# Mutations in an antibody Fv directed at glutathione S-transferase

The target is glutathione S-transferase from Alphaproteobacteria: MIYTMARAADWRSAEASGQYDGSANDKADGFLHFSTAEQLPGSAAKHRRGETDLMLVAVEAARLGDALKWEPARGGQLFPHLYGSLPLALVDSASPLPLGPDGLHIFPPLDHSPTEES

The starting Fv, numbered sequentially along each chain, is: VH: QVQLQQSGPRLVRPSQTLSLTCAISGDSISNDDYAWSWIRQSPSRGLEWLGRTNGVPGQKDDYAVSVKSRITVNPDTSRNQFTLQLNSVTPEDTALYYCAREDFDGDSPPIGFVYWGQGTLVTVSS VL: QSALTQPASVSGSPGQSITISCTGTSSDVDIYRHLSWYQQHPDKAPKVLLYEASKRLSGVSSRFSGSKSGNTASLTISGLQAEDQADYHCSSYTDQTPIVFGGGTKLTVL

The two are predicted to dock like this:
Amino acid sequence: MIYTMARAADWRSAEASGQYDGSANDKADGFLHFSTAEQLPGSAAKHRRGETDLMLVAVEAARLGDALKWEPARGGQLFPHLYGSLPLALVDSASPLPLGPDGLHIFPPLDHSPTEES
Amino acid sequence: QVQLQQSGPRLVRPSQTLSLTCAISGDSISNDDYAWSWIRQSPSRGLEWLGRTNGVPGQKDDYAVSVKSRITVNPDTSRNQFTLQLNSVTPEDTALYYCAREDFDGDSPPIGFVYWGQGTLVTVSS
Amino acid sequence: QSALTQPASVSGSPGQSITISCTGTSSDVDIYRHLSWYQQHPDKAPKVLLYEASKRLSGVSSRFSGSKSGNTASLTISGLQAEDQADYHCSSYTDQTPIVFGGGTKLTVL
Repeated sequence: MIYTMARAADWRSAEASGQYDGSANDKADGFLHFSTAEQLPGSAAKHRRGETDLMLVAVEAARLGDALKWEPARGGQLFPHLYGSLPLALVDSASPLPLGPDGLHIFPPLDHSPTEES
Repeated sequence: QVQLQQSGPRLVRPSQTLSLTCAISGDSISNDDYAWSWIRQSPSRGLEWLGRTNGVPGQKDDYAVSVKSRITVNPDTSRNQFTLQLNSVTPEDTALYYCAREDFDGDSPPIGFVYWGQGTLVTVSS
Repeated sequence: QSALTQPASVSGSPGQSITISCTGTSSDVDIYRHLSWYQQHPDKAPKVLLYEASKRLSGVSSRFSGSKSGNTASLTISGLQAEDQADYHCSSYTDQTPIVFGGGTKLTVL
């Protein structure tokens, strides 16, 4: 399981169109940023701190095929990057990601099962 | 101030293993912002990226397809260094070898190789 | 094949603008990702100038600019100066070799 955080407004647009095209930052970079369960809290703390109106979107990595690239990023770790749009038909779940009183997000139980990397 | 200092032999015989070391100062190989690579340069092939490590021993690292069967890049956190091992060398492996730090813009995207070692010219010949 | 092709040499006079191309040899334009440009003076390691095709590193002169269209990227040096005489390399991420460099371009300042 891999995860991305979407603005609720962008997710509503994706529900209407059938695909999620990413944030403004994703579009500028040319791929959708995903995280594993272990990477997600750190990414949220670095890039989403204090942000309201987020959706946590979960997808099985194996469903994304060759458009999913595991690329070195922060810390030399491989991060999952999706080159292209995310079809909503492939989404496992999408739920609100609430902001806690300390300005950090409150995550539901995450799937820490090993992801297929190559 | 980050510096990468290379060491290793300048002459290696065919079929032997080429081993080079890159010692890091002013930063840690365990720094979670960076990755660490070996790159070589020759007149006939130009610059070639060979492989990278993320600084975690025993993790699967990325290697160039052309050398994937012969190469290992190993981090050594206790000495703050990383090594190149290239097995079964031939004269085609004669090149100027660099180590380099790969930088990233925040989490992503990649910037490229911002800090380089001084280079080690390795000749493979009998 | 996921190689990057650059012209072997280009030249220009001080004050002129020059452009160096970097073209992927595959017709699949989507395999060339995260393009960077490097400057390399004789007997020195390469120095990154631009990344993501057009973003300058801090401290890099605004005379260096970049663009990318399809599988071709361009580095433009405006207001050419003698110290710009160097080799220039592009690099890209690909599916076959995670990082590939172009063959390099020698810039001569006349």

Nothing is measured in the laboratory: structures are predicted, and each effect is judged from the computed interface.

## Heavy-chain A35F and light-chain R33L

In the starting Fv, the first reference, heavy-chain A35 grazes target G76. Light-chain R33 forms a salt bridge with target E71 and rests against K69 and Y83. The design is predicted to bind more weakly. Its pose is uncertain, but leucine cannot pair with E71, and phenylalanine may crowd its site.

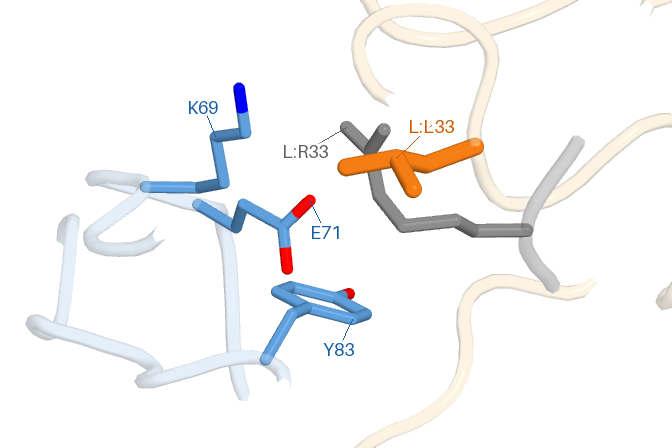
Light-chain R33L near target K69, E71 and Y83, with the old side chain gray, the new one orange and target residues blue. Each close-up shows one of several predicted models, with close polar atoms joined by dashes; a bond that most other predictions lack is treated as absent in the text.

## Light-chain R33K and K55N

Light-chain R33, the partner of target E71, becomes lysine, while K55, which has no stable target contact, becomes asparagine. Predicted binding is weaker, and no reliable complex emerges. Charge alone may not replace arginine's broad guanidinium group, although K55N could also be responsible.

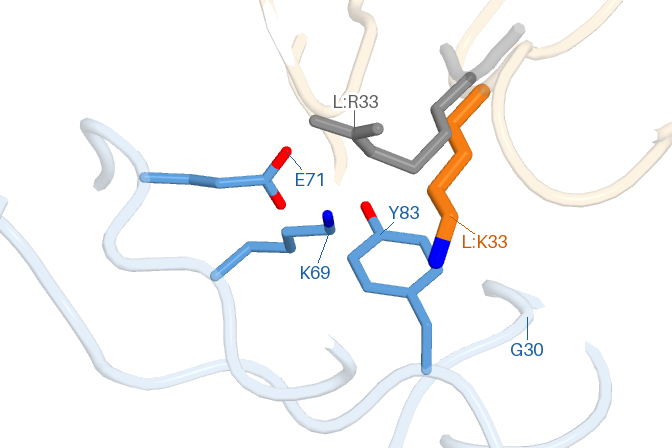
Light-chain R33K, overlaid on the reference pose, near target K69, E71 and Y83.

## Heavy-chain D33L and D107Y

Heavy-chain D33 pairs with target K46, while heavy-chain D107 hydrogen-bonds to target H47 and forms a salt bridge with R74. Replacing both is predicted to weaken binding. The new contacts are unresolved, but removing two carboxylates probably leaves this basic patch poorly complemented.

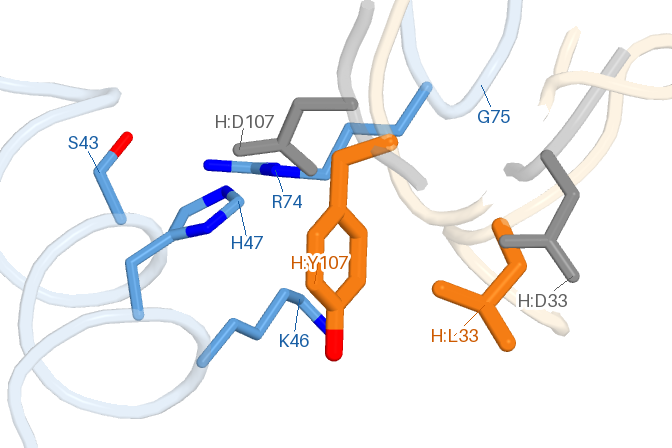
Heavy-chain D107Y and D33L near target K46, H47 and R74.

## Heavy-chain N54Y and F104L

Heavy-chain N54 skims target G75 and Q77, and heavy-chain F104 lies against target P72 and A73. The design is predicted to bind more weakly and cannot be placed reliably. Leucine may cover this surface less well than a flat ring, or the new tyrosine may be too bulky.

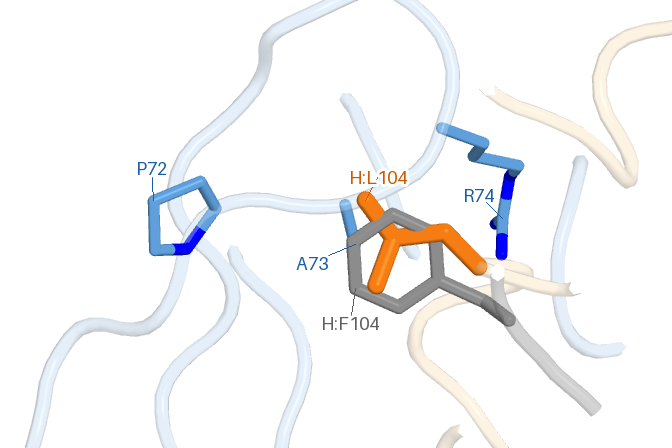
Heavy-chain F104L beside target P72, A73 and R74.

## Heavy-chain N31H and G106S

Heavy-chain N31 makes no lasting target contact, and heavy-chain G106 only brushes target R74. Predicted binding is essentially unchanged, so the starting Fv remains the reference. Neither new residue engages the target, which may explain the tolerance, although heavy-chain S108 gains a hydrogen bond to target H33.

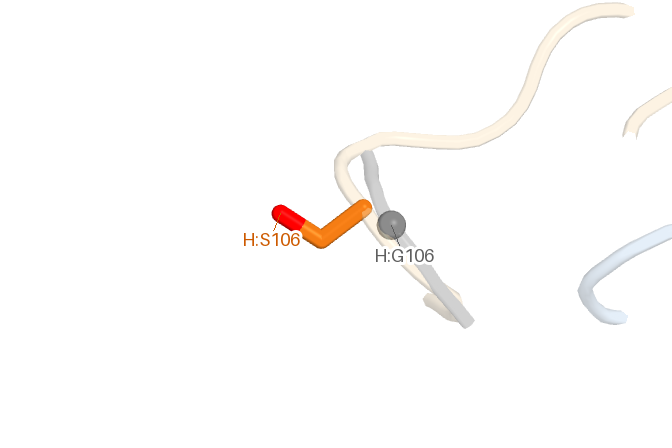
Heavy-chain G106S, with no target residue near enough to draw.

## Heavy-chain F104Y and light-chain T97K

Heavy-chain F104, against target P72 and A73, acquires a hydroxyl, and the unengaged light-chain T97 becomes lysine. The design is predicted to bind more tightly and becomes the reference. Tyrosine spans the target from P72 to G76, lysine reaches target P72 and L78, and both hydrogen-bond to the G76 backbone. Either may help by combining packing with a donor for exposed backbone.

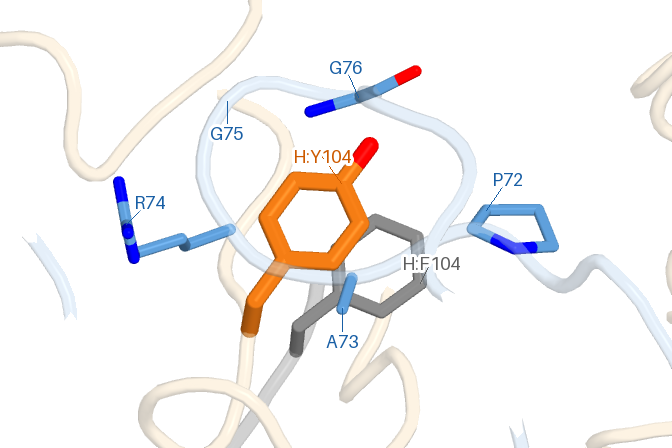
Heavy-chain F104Y along target P72 to G76.

## Heavy-chain Y104R and G106Y

Heavy-chain Y104 covers target P72 to G76, while heavy-chain G106 lightly touches target H47 and R74. With both replaced, predicted binding is much weaker. No dependable pose shows why, but losing the ring and enlarging a glycine could each disturb the fit of CDR-H3.

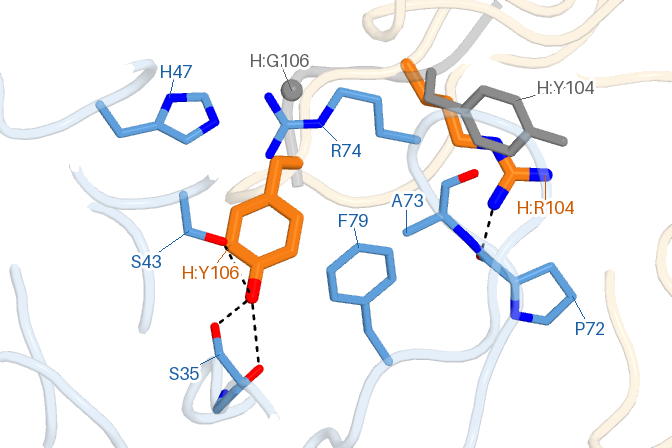
Heavy-chain Y104R and G106Y near target H47, P72, A73 and R74.

## Heavy-chain P109R and light-chain D95G

Heavy-chain P109 just reaches target D29. Light-chain D95, originally paired with target K69, has no stable contact in this reference. The mutations are predicted to strengthen binding greatly, and both are carried forward. Arginine forms a salt bridge with target D29 and hydrogen-bonds to its backbone, while glycine stays unengaged. Light-chain Q96 gains contact with target L78, and light-chain K97 leaves target P72. The new charge pair is a plausible cause, although its effect is not isolated.

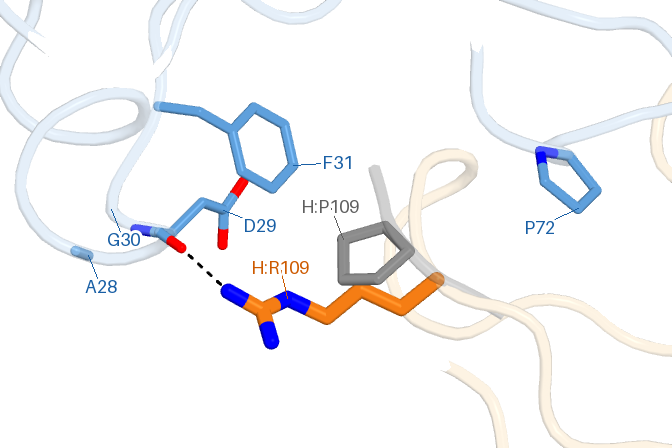
Heavy-chain P109R near target D29 and F31.

## Heavy-chain D107Y and R109K

Heavy-chain D107 contacts target H47 and R74, and heavy-chain R109 holds target D29. This design is predicted to bind more weakly. Tyrosine lies against target K46, H47 and R74 but lacks the hydrogen bond to H47. Lysine keeps the D29 salt bridge without the backbone bond. These lost hydrogen bonds may matter, as may packing lost at target F31 and P72.

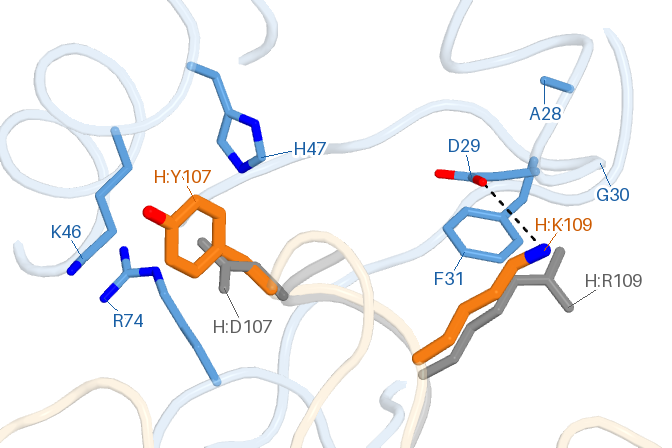
Heavy-chain D107Y and R109K near target D29, K46, H47 and R74.

## Heavy-chain D33T and Y104W

Heavy-chain D33 pairs with target K46, while heavy-chain Y104 covers target A73 and R74 and hydrogen-bonds to G76. Together the mutations are predicted to weaken binding. Tryptophan spreads more widely, bonding instead to the target backbone at P72 and A73, and threonine keeps only a backbone bond to target G75. Light-chain D30 also loses its pairing with target K69. Wider coverage apparently does not repay the lost salt bridges.

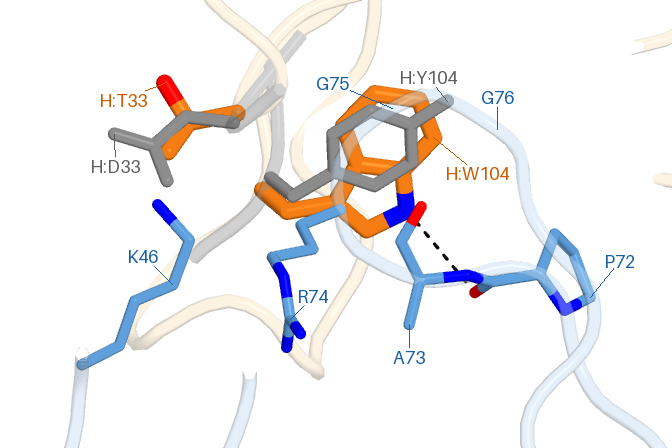
Heavy-chain Y104W and D33T near target K46 and P72 to G76.

## Heavy-chain Y34E and Y104R

Heavy-chain Y34 grazes target G75, and heavy-chain Y104 engages target A73, R74 and G76. Predicted binding is far weaker without these tyrosines, and the pose is undetermined. Both designs containing Y104R fare badly, perhaps through repulsion from target R74, but neither tests it alone.

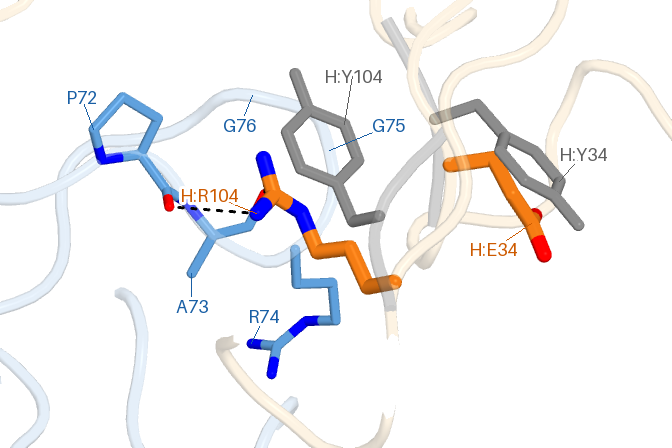
Heavy-chain Y104R and Y34E beside target P72 to G76.

## Heavy-chain D32Y and light-chain Q96M

Heavy-chain D32 forms salt bridges with target K46 and R74, and light-chain Q96 rests on target L78. The design is predicted to bind more weakly. Tyrosine retains a backbone bond to target G75, methionine adds contact with target W70, and heavy-chain D107 picks up target K46. The lost carboxylate probably outweighs these gains.

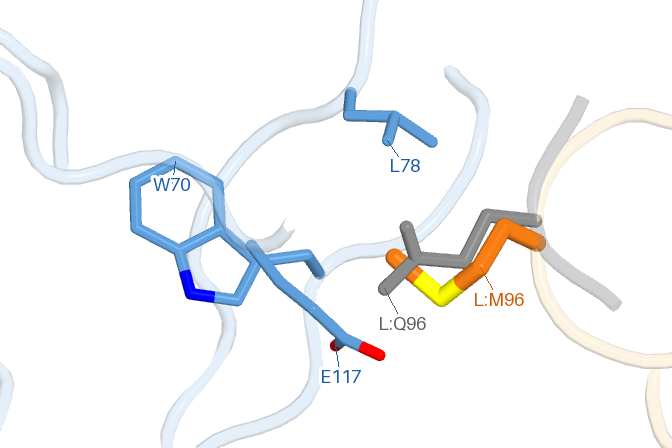
Light-chain Q96M near target W70 and L78.

## Heavy-chain D107N and light-chain Y93R

Heavy-chain D107 hydrogen-bonds to target H47 and the R74 backbone, while light-chain Y93 lies against target P72. Predicted binding is much weaker. Asparagine abandons those partners and merely skims target D29. Arginine still meets P72, but light-chain bonds to target K69 and E71 disappear, suggesting a wider rearrangement that either mutation could cause.

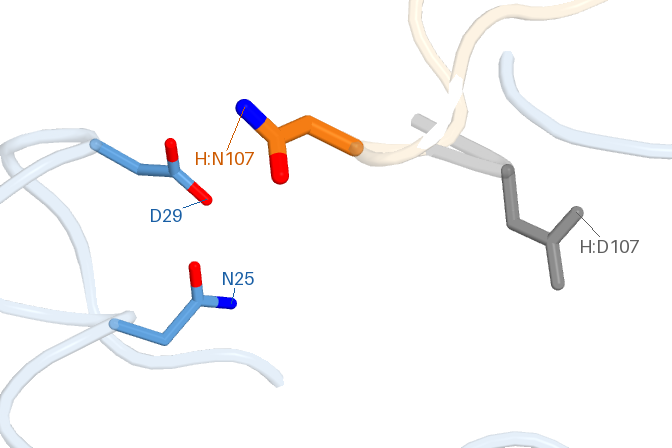
Heavy-chain D107N near target N25 and D29, with the reference overlaid on the new pose.

## Heavy-chain S108W and light-chain K97I

Heavy-chain S108 sits against target F31, and light-chain K97 against target L78. The pair of mutations is predicted to weaken binding sharply, leaving no trustworthy pose. Tryptophan may overfill a serine-sized space, and branched isoleucine lacks lysine's reach.

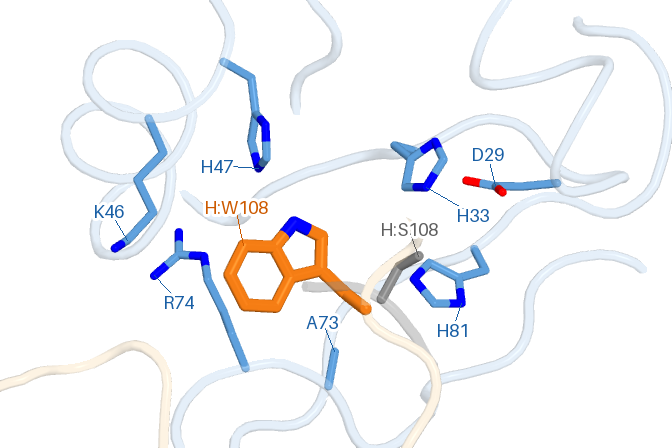
Heavy-chain S108W, overlaid on the reference pose, near target D29, H33, H47 and R74.

## Heavy-chain A35S and light-chain A53V

Heavy-chain A35 brushes target G75 and G76, while light-chain A53 has no persistent contact. The design is predicted to bind more tightly and replaces the reference. Contacts at both positions are unchanged and do not explain the gain. CDR-H3 does adjust, suggesting an indirect effect: heavy-chain Y104 extends over target G75 and G76, and heavy-chain G106 takes over from D107 in bonding to the backbone of target R74.

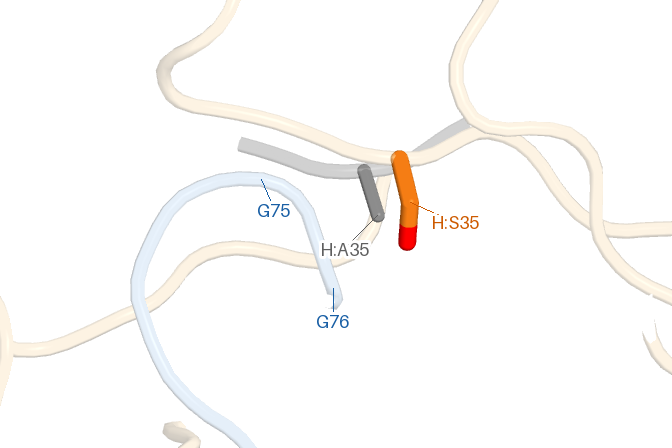
Heavy-chain A35S near target G75 and G76.

## Heavy-chain D107G and light-chain Y93R

Heavy-chain D107 now pairs with target R74, hydrogen-bonds to S43 and H81, and touches F79. Light-chain Y93 remains against target P72. With both replaced, predicted binding is far weaker. Glycine makes only a backbone bond to R74, arginine still contacts P72, and heavy-chain S108 loses its bond to target D29. Losing the aspartate is a likely cost, but Y93R may contribute.

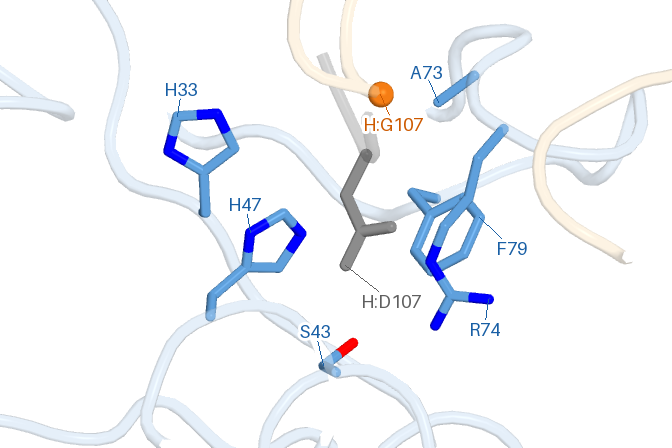
Heavy-chain D107G near target S43, R74 and F79.

## Heavy-chain A35S, F104Y and P109R with light-chain A53V, D95G and T97K

The best design carries these six mutations and is predicted to bind far more tightly than the starting Fv: VH: QVQLQQSGPRLVRPSQTLSLTCAISGDSISNDDYSWSWIRQSPSRGLEWLGRTNGVPGQKDDYAVSVKSRITVNPDTSRNQFTLQLNSVTPEDTALYYCAREDYDGDSRPIGFVYWGQGTLVTVSS VL: QSALTQPASVSGSPGQSITISCTGTSSDVDIYRHLSWYQQHPDKAPKVLLYEVSKRLSGVSSRFSGSKSGNTASLTISGLQAEDQADYHCSSYTGQKPIVFGGGTKLTVL

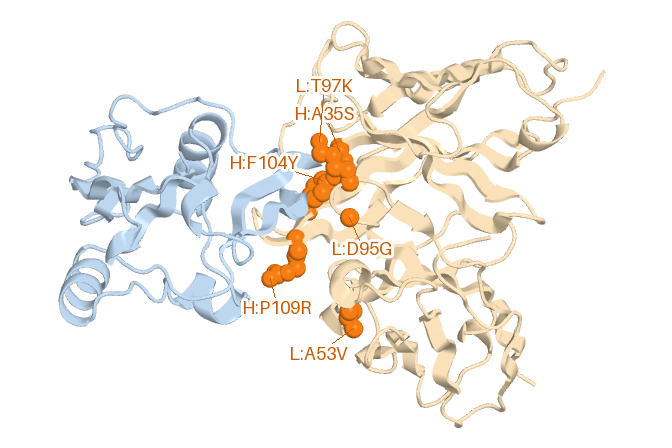
The final complex, with the target pale blue, the Fv pale orange and the mutated side chains as orange spheres.

The predictions favor an interface centered on CDR-H3 that complements the target's charges. Aspartates at heavy-chain 32, 33 and 107 face target K46 and R74, while arginines at heavy-chain 109 and light-chain 33 meet target D29 and E71, respectively. Tyrosine at heavy-chain 104 covers target A73 to G76, and the small heavy-chain G106 and S108 supply hydrogen bonds. Light-chain Y93 rests on target P72, and the long polar light-chain Q96 and K97 reach target L78.

The predictions disfavor trading those aspartates for neutral residues, placing arginine at heavy-chain 104 or light-chain 93, and adding large rings at heavy-chain 106 or 108. Because the mutations come in pairs, each preference for a single position remains an inference.